# Reviewing a nanobody against an actinobacterial acylphosphatase

The surface covered by this nanobody (VHH) was a strongly acidic patch on an acylphosphatase from Actinomycetota, formed by a helix and the strands beside it. All structures and outcomes described here were computed from models of the interface, and none was measured.

Target sequence: MSDSATGPAGSTTAVRLVVRGDVQGVGYRAAAGSRAQELGLVGWVRNEADGTVALHVEGPPEAVDEMVAWSRQGPSSASVEGVDEREAEPHGPSAFDVRA

Starting nanobody: QVQLVESGGGLVQAEGSLRLSCLVSGDDFELYAAGWYRQAPGKQREFVARIRATGATTYADSVRGRFTISKDNSKKTLYLQMGSLQPEDTAVYYCRLVTYRSYWGQGTQVTVSS

Predicted starting complex, target first:
Amino acid sequence: MSDSATGPAGSTTAVRLVVRGDVQGVGYRAAAGSRAQELGLVGWVRNEADGTVALHVEGPPEAVDEMVAWSRQGPSSASVEGVDEREAEPHGPSAFDVRA
Amino acid sequence: QVQLVESGGGLVQAEGSLRLSCLVSGDDFELYAAGWYRQAPGKQREFVARIRATGATTYADSVRGRFTISKDNSKKTLYLQMGSLQPEDTAVYYCRLVTYRSYWGQGTQVTVSS
Repeated sequence: MSDSATGPAGSTTAVRLVVRGDVQGVGYRAAAGSRAQELGLVGWVRNEADGTVALHVEGPPEAVDEMVAWSRQGPSSASVEGVDEREAEPHGPSAFDVRA
Repeated sequence: QVQLVESGGGLVQAEGSLRLSCLVSGDDFELYAAGWYRQAPGKQREFVARIRATGATTYADSVRGRFTISKDNSKKTLYLQMGSLQPEDTAVYYCRLVTYRSYWGQGTQVTVSS
């Protein structure tokens, strides 16, 4: 049985993520940017003053699901304790922006 | 590591109902998106329904209003309630769990007779 099934073409979904743990200063944002580009996703990632990392991620639903799953692990240098996910409105950015 | 086992398929008459179940072994079922896909003879596997960790659901247009995806995190089980079944719904139904790789079940056959 082939494992190459995909979801509906052309649809877009958006999510907001807040990543908790030892996640700042460990390469998380750069890794998130690389993974988002691999998946063809747009949005942004930034550090928050409370020590979390926030992301806005939008694109095809299957790619968004993969990015959400990735965010719970992050790069090997990070220690992710949890990820809070909520639905977000797509706003159509042209790229995935790694912010300060 | 993660295994998915579908059940609940079978032969049903048109306009009938079935409830599919997918038991997920492994940790962290509640943290990931899960869904149902189907493959009819001679066709490619197609999306049916998805539920995310938030509980948000998405359906293919062909099943919207007739099928309902749900899950029970304590039982680590994904469900698909299928109503108003038509012969065009005949397919092998697969469940999927999306970690940073996809896990698939082996499928359960649904056959709808006219």

Residues are numbered sequentially along each chain, not by an antibody scheme. Every replacement was made in the binder, and each candidate was compared with the parent sequence, meaning the best design up to that point.

## The acidic helix and neighbouring strand

The first candidate combined A56R, R96L and Y100R. In the binder, Ala56 of CDR2 had rested against target Glu87, while in CDR3 Arg96 formed a salt bridge with Glu62 and Tyr100 lay against Gln73. It came out behind in the prediction, with no reliable binding arrangement. Losing the charge pair may have contributed, although the replacements were not separated.

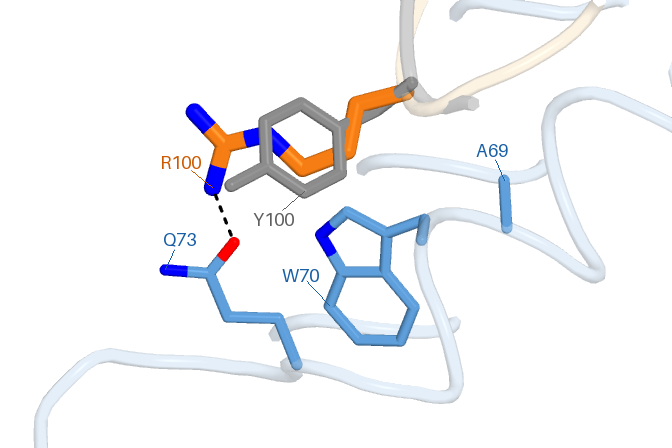
Y100R near target Ala69, Trp70 and Gln73, with the old side chain gray, the new one orange and the target's residues blue. These views use one predicted model apiece and draw its polar contacts as dashes; the text follows the consensus of the predictions, so the two can differ.

Next came D28T, A34S and A56V. Binder Asp28 and Ala34, in CDR1, had no lasting target contacts, whereas Ala56 touched Glu87. This candidate came out ahead in the prediction, and all three replacements entered the parent sequence. Val56 still met Glu87, and Thr28 and Ser34 stayed clear of the target. Elsewhere, binder Thr54 gained a hydrogen bond to Glu87, Arg50 packed against Glu62, and Arg45 reached Met1. Valine may have filled the space by the strand better, but it was never tested alone.

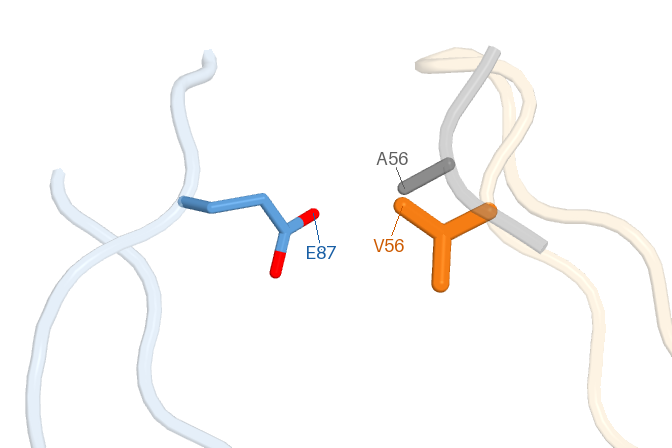
A56V beside target Glu87.

T99E changed a CDR3 threonine that only grazed target Ala69. The prediction put it far behind, without a dependable pose. A new carboxylate near such an acidic helix was plausibly repelled.

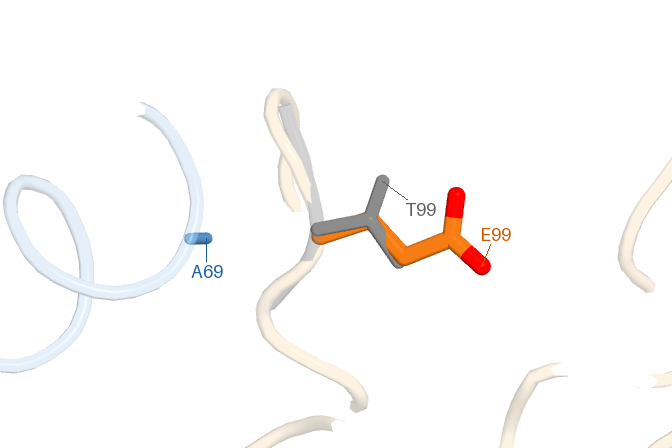
T99E near target Ala69.

Y32G, A53Y and R96D were tried together. Binder Tyr32 of CDR1 had packed against target Ala69 and Arg72, Ala53 of CDR2 brushed Glu85, and Arg96 by now paired with Asp3, Glu62 and Glu66. The candidate fell far behind and could not be placed reliably. Reversing a charge among acids and removing an aromatic ring were both possible causes.

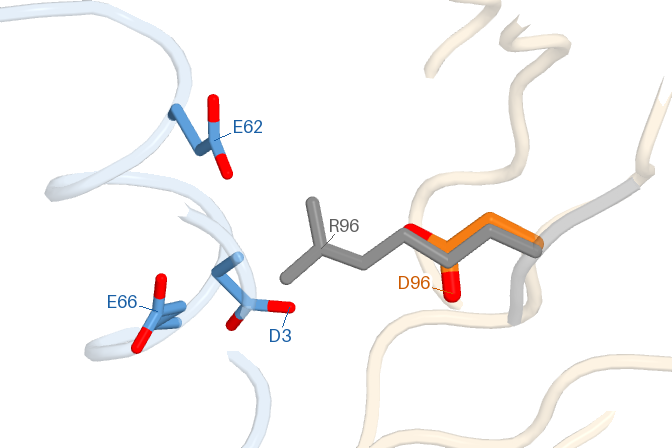
R96D overlaid on the parent pose, with target Asp3, Glu62 and Glu66.

T99D put aspartate in place of the threonine that skimmed target Ala69. It too came out far behind in the prediction, with an uncertain pose. Since both acids fared badly, negative charge was a likelier cause than length, though loss of threonine's branched shape could also explain it.

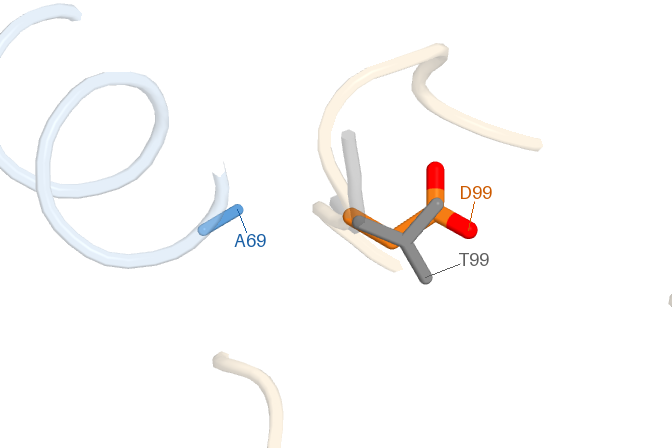
T99D near target Ala69.

## CDR1 and CDR3 along the helix

Another candidate carried Y32I, A33Y and Y100H. The original residues lined the helix, with binder Tyr32 on target Ala69 and Arg72, Ala33 on Asp65, and Tyr100 on Gln73. It landed far behind, and no convincing complex formed. Shrinking both tyrosines while enlarging the alanine probably disturbed the fit.

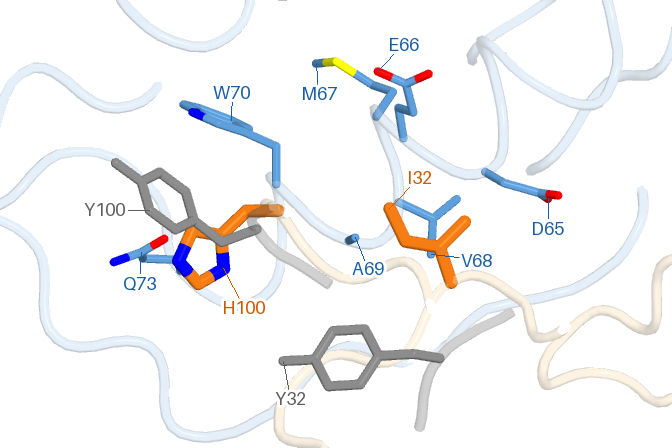
Y32I and Y100H overlaid on the parent pose, alongside target Asp65, Glu66, Ala69, Trp70 and Gln73.

Y32L, R52G and V98K touched all three loops. Besides Tyr32 on target Ala69 and Arg72, they replaced binder Arg52, salt-bridged to Asp65, Glu85 and Glu87, and Val98, which sat against Asp65 and Glu66. The model placed this candidate far behind and gave no trustworthy pose. Glycine could not replace the arginine's link between helix and strand, but that loss was not isolated.

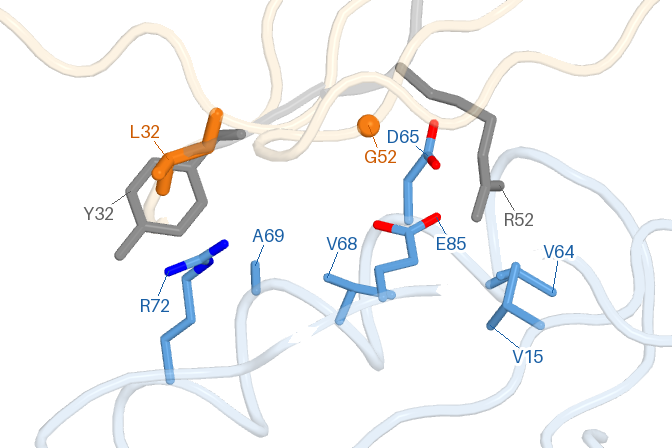
R52G and Y32L among target Asp65, Ala69, Arg72 and Glu85.

V98Y alone enlarged the CDR3 residue resting on target Asp65 and Glu66. It came out far behind in the prediction, lacking a settled pose. The space against the helix probably suited compact valine and could not take a ring.

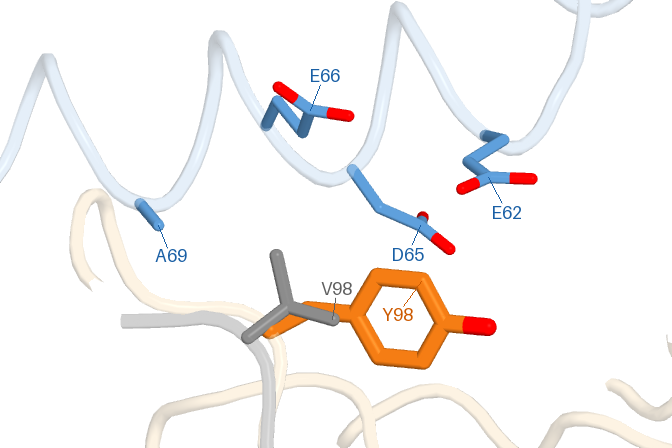
V98Y overlaid on the parent pose, near target Glu62, Asp65, Glu66 and Ala69.

Y32W exchanged the binder's ring on target Ala69 and Arg72 for a larger one. The result was far behind the parent sequence, with no reliable placement. Aromatic character alone was apparently not enough, suggesting that shape mattered.

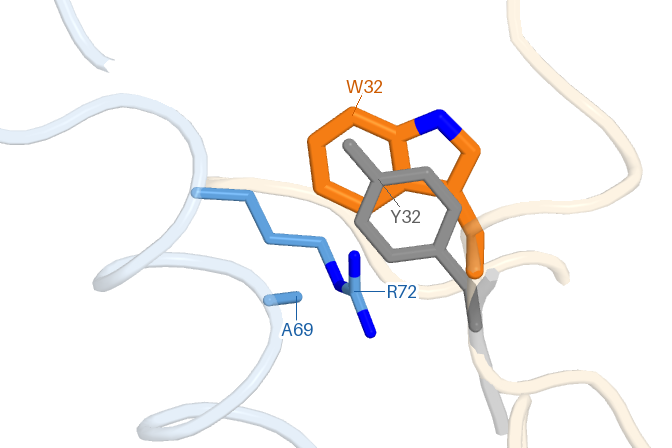
Y32W beside target Ala69 and Arg72.

Y32E offered an acid where tyrosine had met target Ala69 and Arg72. The prediction left it far behind, and its pose was unresolved. Glutamate could in principle pair with Arg72, but it lacked a flat packing face and added negative charge near the helix's acids.

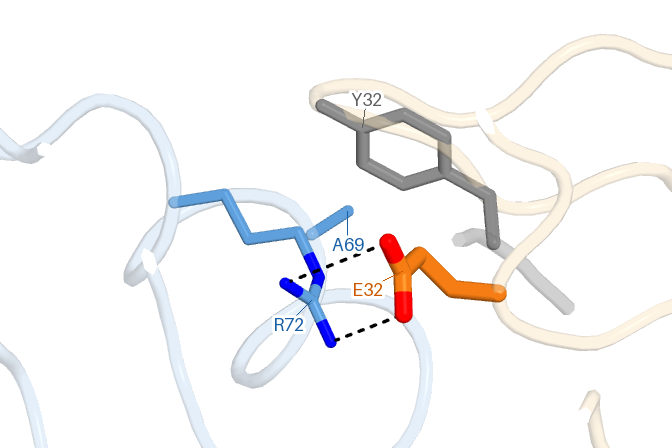
Y32E beside target Ala69 and Arg72.

## Loop edges and the target's N-terminal tail

Y32F, A33R and S102W formed the next candidate. Binder Tyr32 had covered target Ala69 and Arg72, Ala33 touched Asp65, and Ser102 of CDR3 hydrogen-bonded to Asp3 in the tail. This combination came out far behind, with no credible pose. Either bulky newcomer could have crowded the interface, so the value of tyrosine's hydroxyl remained unknown.

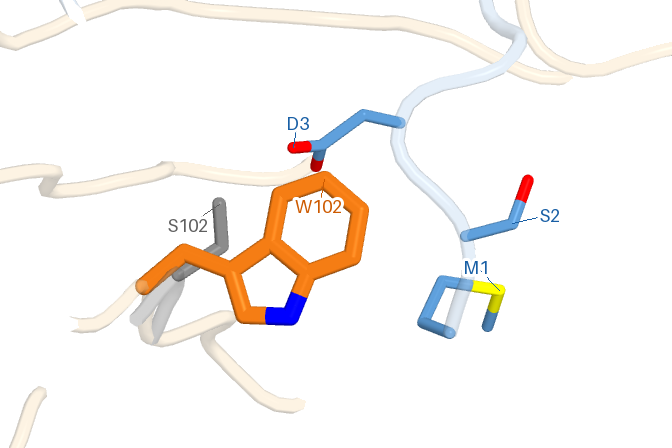
S102W overlaid on the parent pose, near target Met1, Ser2 and Asp3.

L31I and T54S were conservative replacements. Binder Leu31 of CDR1 had packed against target Arg72 and hydrogen-bonded to it through the backbone, while Thr54 of CDR2 touched Glu85 and hydrogen-bonded to Glu87. The pair came out far behind in the prediction and could not be docked with confidence. Altered branching or a lost methyl might have mattered, but the contacts did not explain so large an effect.

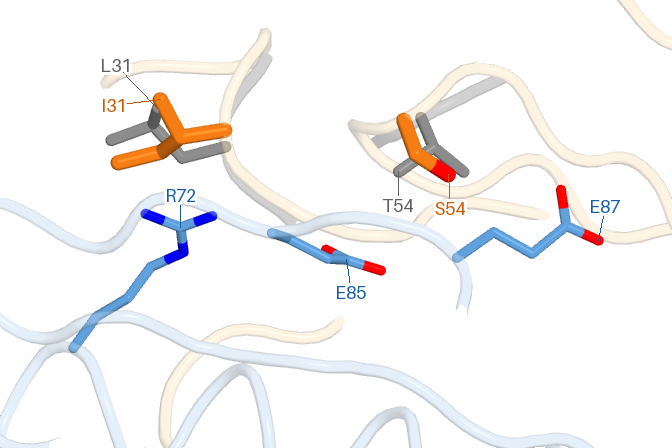
L31I and T54S with target Arg72, Glu85 and Glu87.

R96G removed the binder side chain that paired with target Asp3, Glu62 and Glu66. The candidate dropped far behind, without a well-defined complex. This isolated replacement suggested that the positive charge mattered, although glycine may also have loosened the loop.

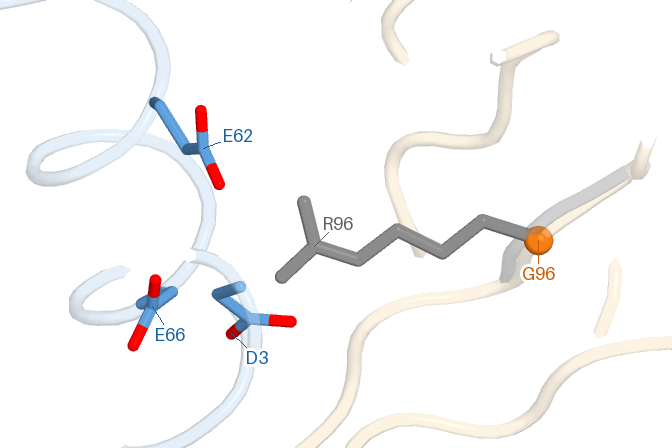
R96G overlaid on the parent pose, with target Asp3, Glu62 and Glu66.

Y32N, R96F and S102N replaced the ring on target Ala69 and Arg72, the arginine among Asp3, Glu62 and Glu66, and the serine bonded to Asp3. The prediction again fell far behind, with no dependable pose. Phenylalanine restored bulk at position 96 without charge, but the accompanying replacements prevented a clean reading.

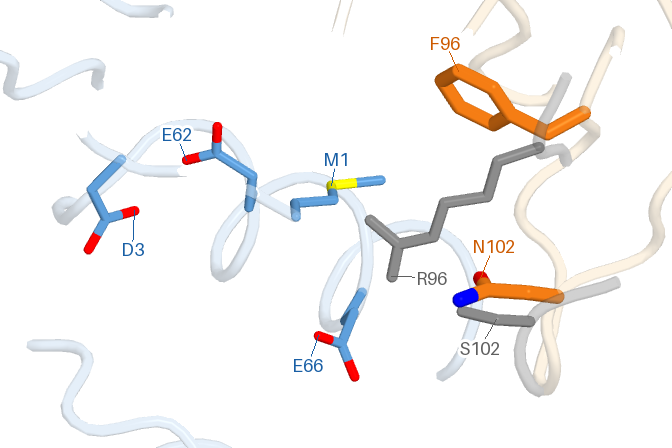
R96F and S102N near target Met1, Asp3, Glu62 and Glu66.

Y32V put a small branched residue in place of the ring on target Ala69 and Arg72. It came out far behind and had no secure pose. Together with the tryptophan and glutamate results, this suggested a need for something close to tyrosine's size and flat shape.

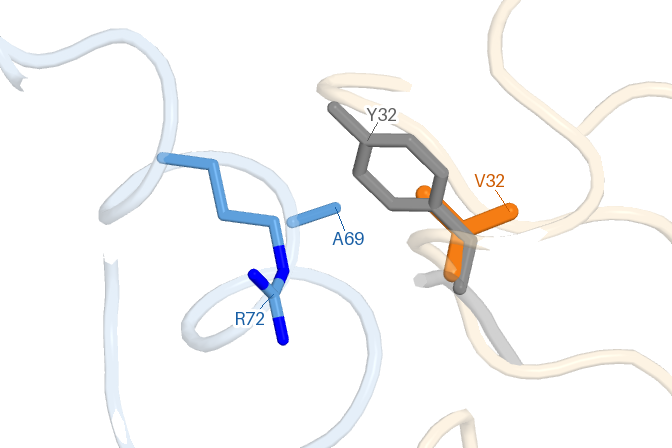
Y32V beside target Ala69 and Arg72.

## The CDR3 loop and the acids around Glu62

R101P replaced a CDR3 arginine that had no lasting contact with the target. It came out far ahead in the prediction and joined the parent sequence. Pro101 made no steady contact either, but the pose shifted, and neighbouring binder Tyr100 gained packing against target Arg35, Ala69 and Trp70. Binder Phe47 lost touch with Gly7, and Arg96 let go of Asp3. Proline probably restrained the loop in a shape that seated the tyrosine better.

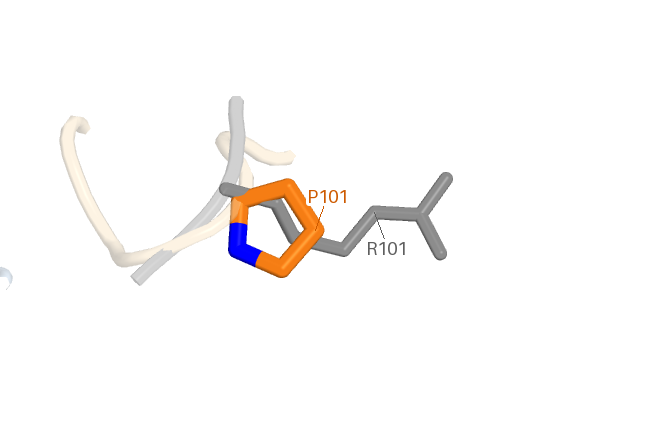
R101P, with no target residue close enough to be drawn.

A33T, R50K and V98L followed. Binder Ala33 had touched target Asp65, Arg50 of CDR2 packed against Pro61 and Glu62 and paired with Glu62 and Asp65, and Val98 lay on Asp65 and Glu66. The candidate came out far behind the new parent sequence, with no reliable pose. Larger residues at 33 and 98 may have crowded the helix, or lysine may have matched arginine's contacts poorly.

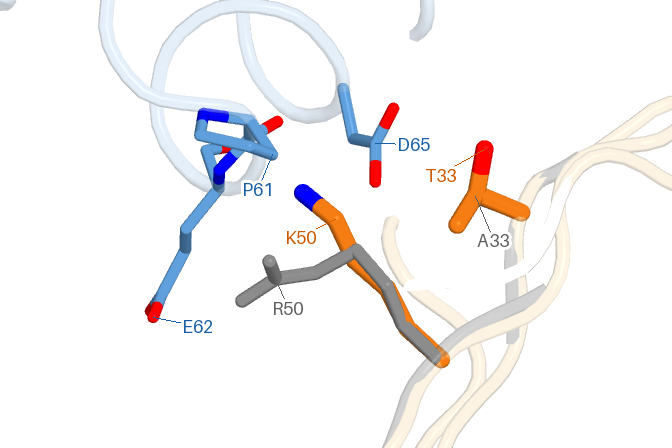
R50K and A33T overlaid on the parent pose, with target Pro61, Glu62 and Asp65.

T58D and R96K replaced a CDR2 threonine that brushed target Pro61 and the arginine paired with Glu62 and Glu66. The prediction put this candidate ahead, and both replacements were kept. The pose shifted, with Asp58 still only grazing Pro61 and Lys96 pairing with Glu62 alone. Binder Arg50 lost its salt bridge to Glu62. Lysine preserved the positive charge missing from every other replacement at 96, but the contacts did not explain the gain, and neither edit could take the credit.

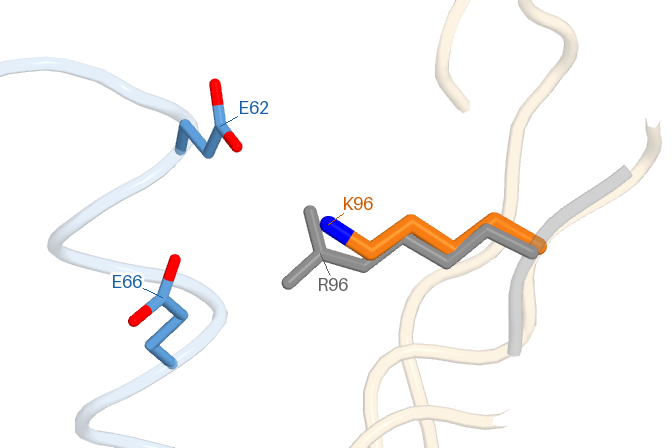
R96K near target Glu62 and Glu66.

## What this surface asks of a binder

The best design carried D28T, A34S, A56V, T58D, R96K and R101P. It came out far ahead of the start in the prediction, with a confidently modelled interface.

Final nanobody: QVQLVESGGGLVQAEGSLRLSCLVSGDTFELYASGWYRQAPGKQREFVARIRATGVTDYADSVRGRFTISKDNSKKTLYLQMGSLQPEDTAVYYCKLVTYPSYWGQGTQVTVSS

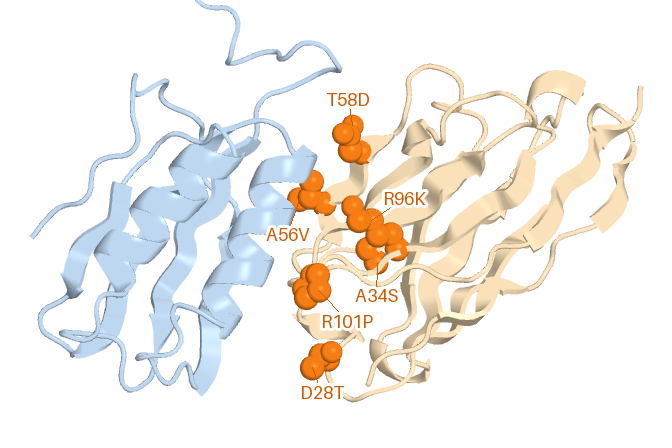
The whole final complex, with the target pale blue, the binder pale orange and side chains differing from the start as orange spheres.

The predictions favored positive charges placed to meet the target's acids: lysine or arginine at binder position 96 for Glu62, and Arg52 spanning Asp65, Glu85 and Glu87. Arg52 also hydrogen-bonded to Thr13 and packed against Val15, though its importance was never tested alone.

Along the helix, they favored Tyr32 on Ala69 and Arg72, compact Val98 on Asp65 and Glu66, and Tyr100 against Arg35, Ala69, Trp70 and Gln73, with proline following at 101. Leu31 on Arg72, Ala33 on Asp65, Arg50 on Pro61, and Thr54 and Val56 by Glu87 completed the interface, with evidence only from combined replacements. The final interface did not include the target's N-terminal tail.

The predictions argued against acids at 99, loss of the positive charge at 96, a bulky ring at 98, and exchanging Tyr32 for a larger, smaller or acidic side chain.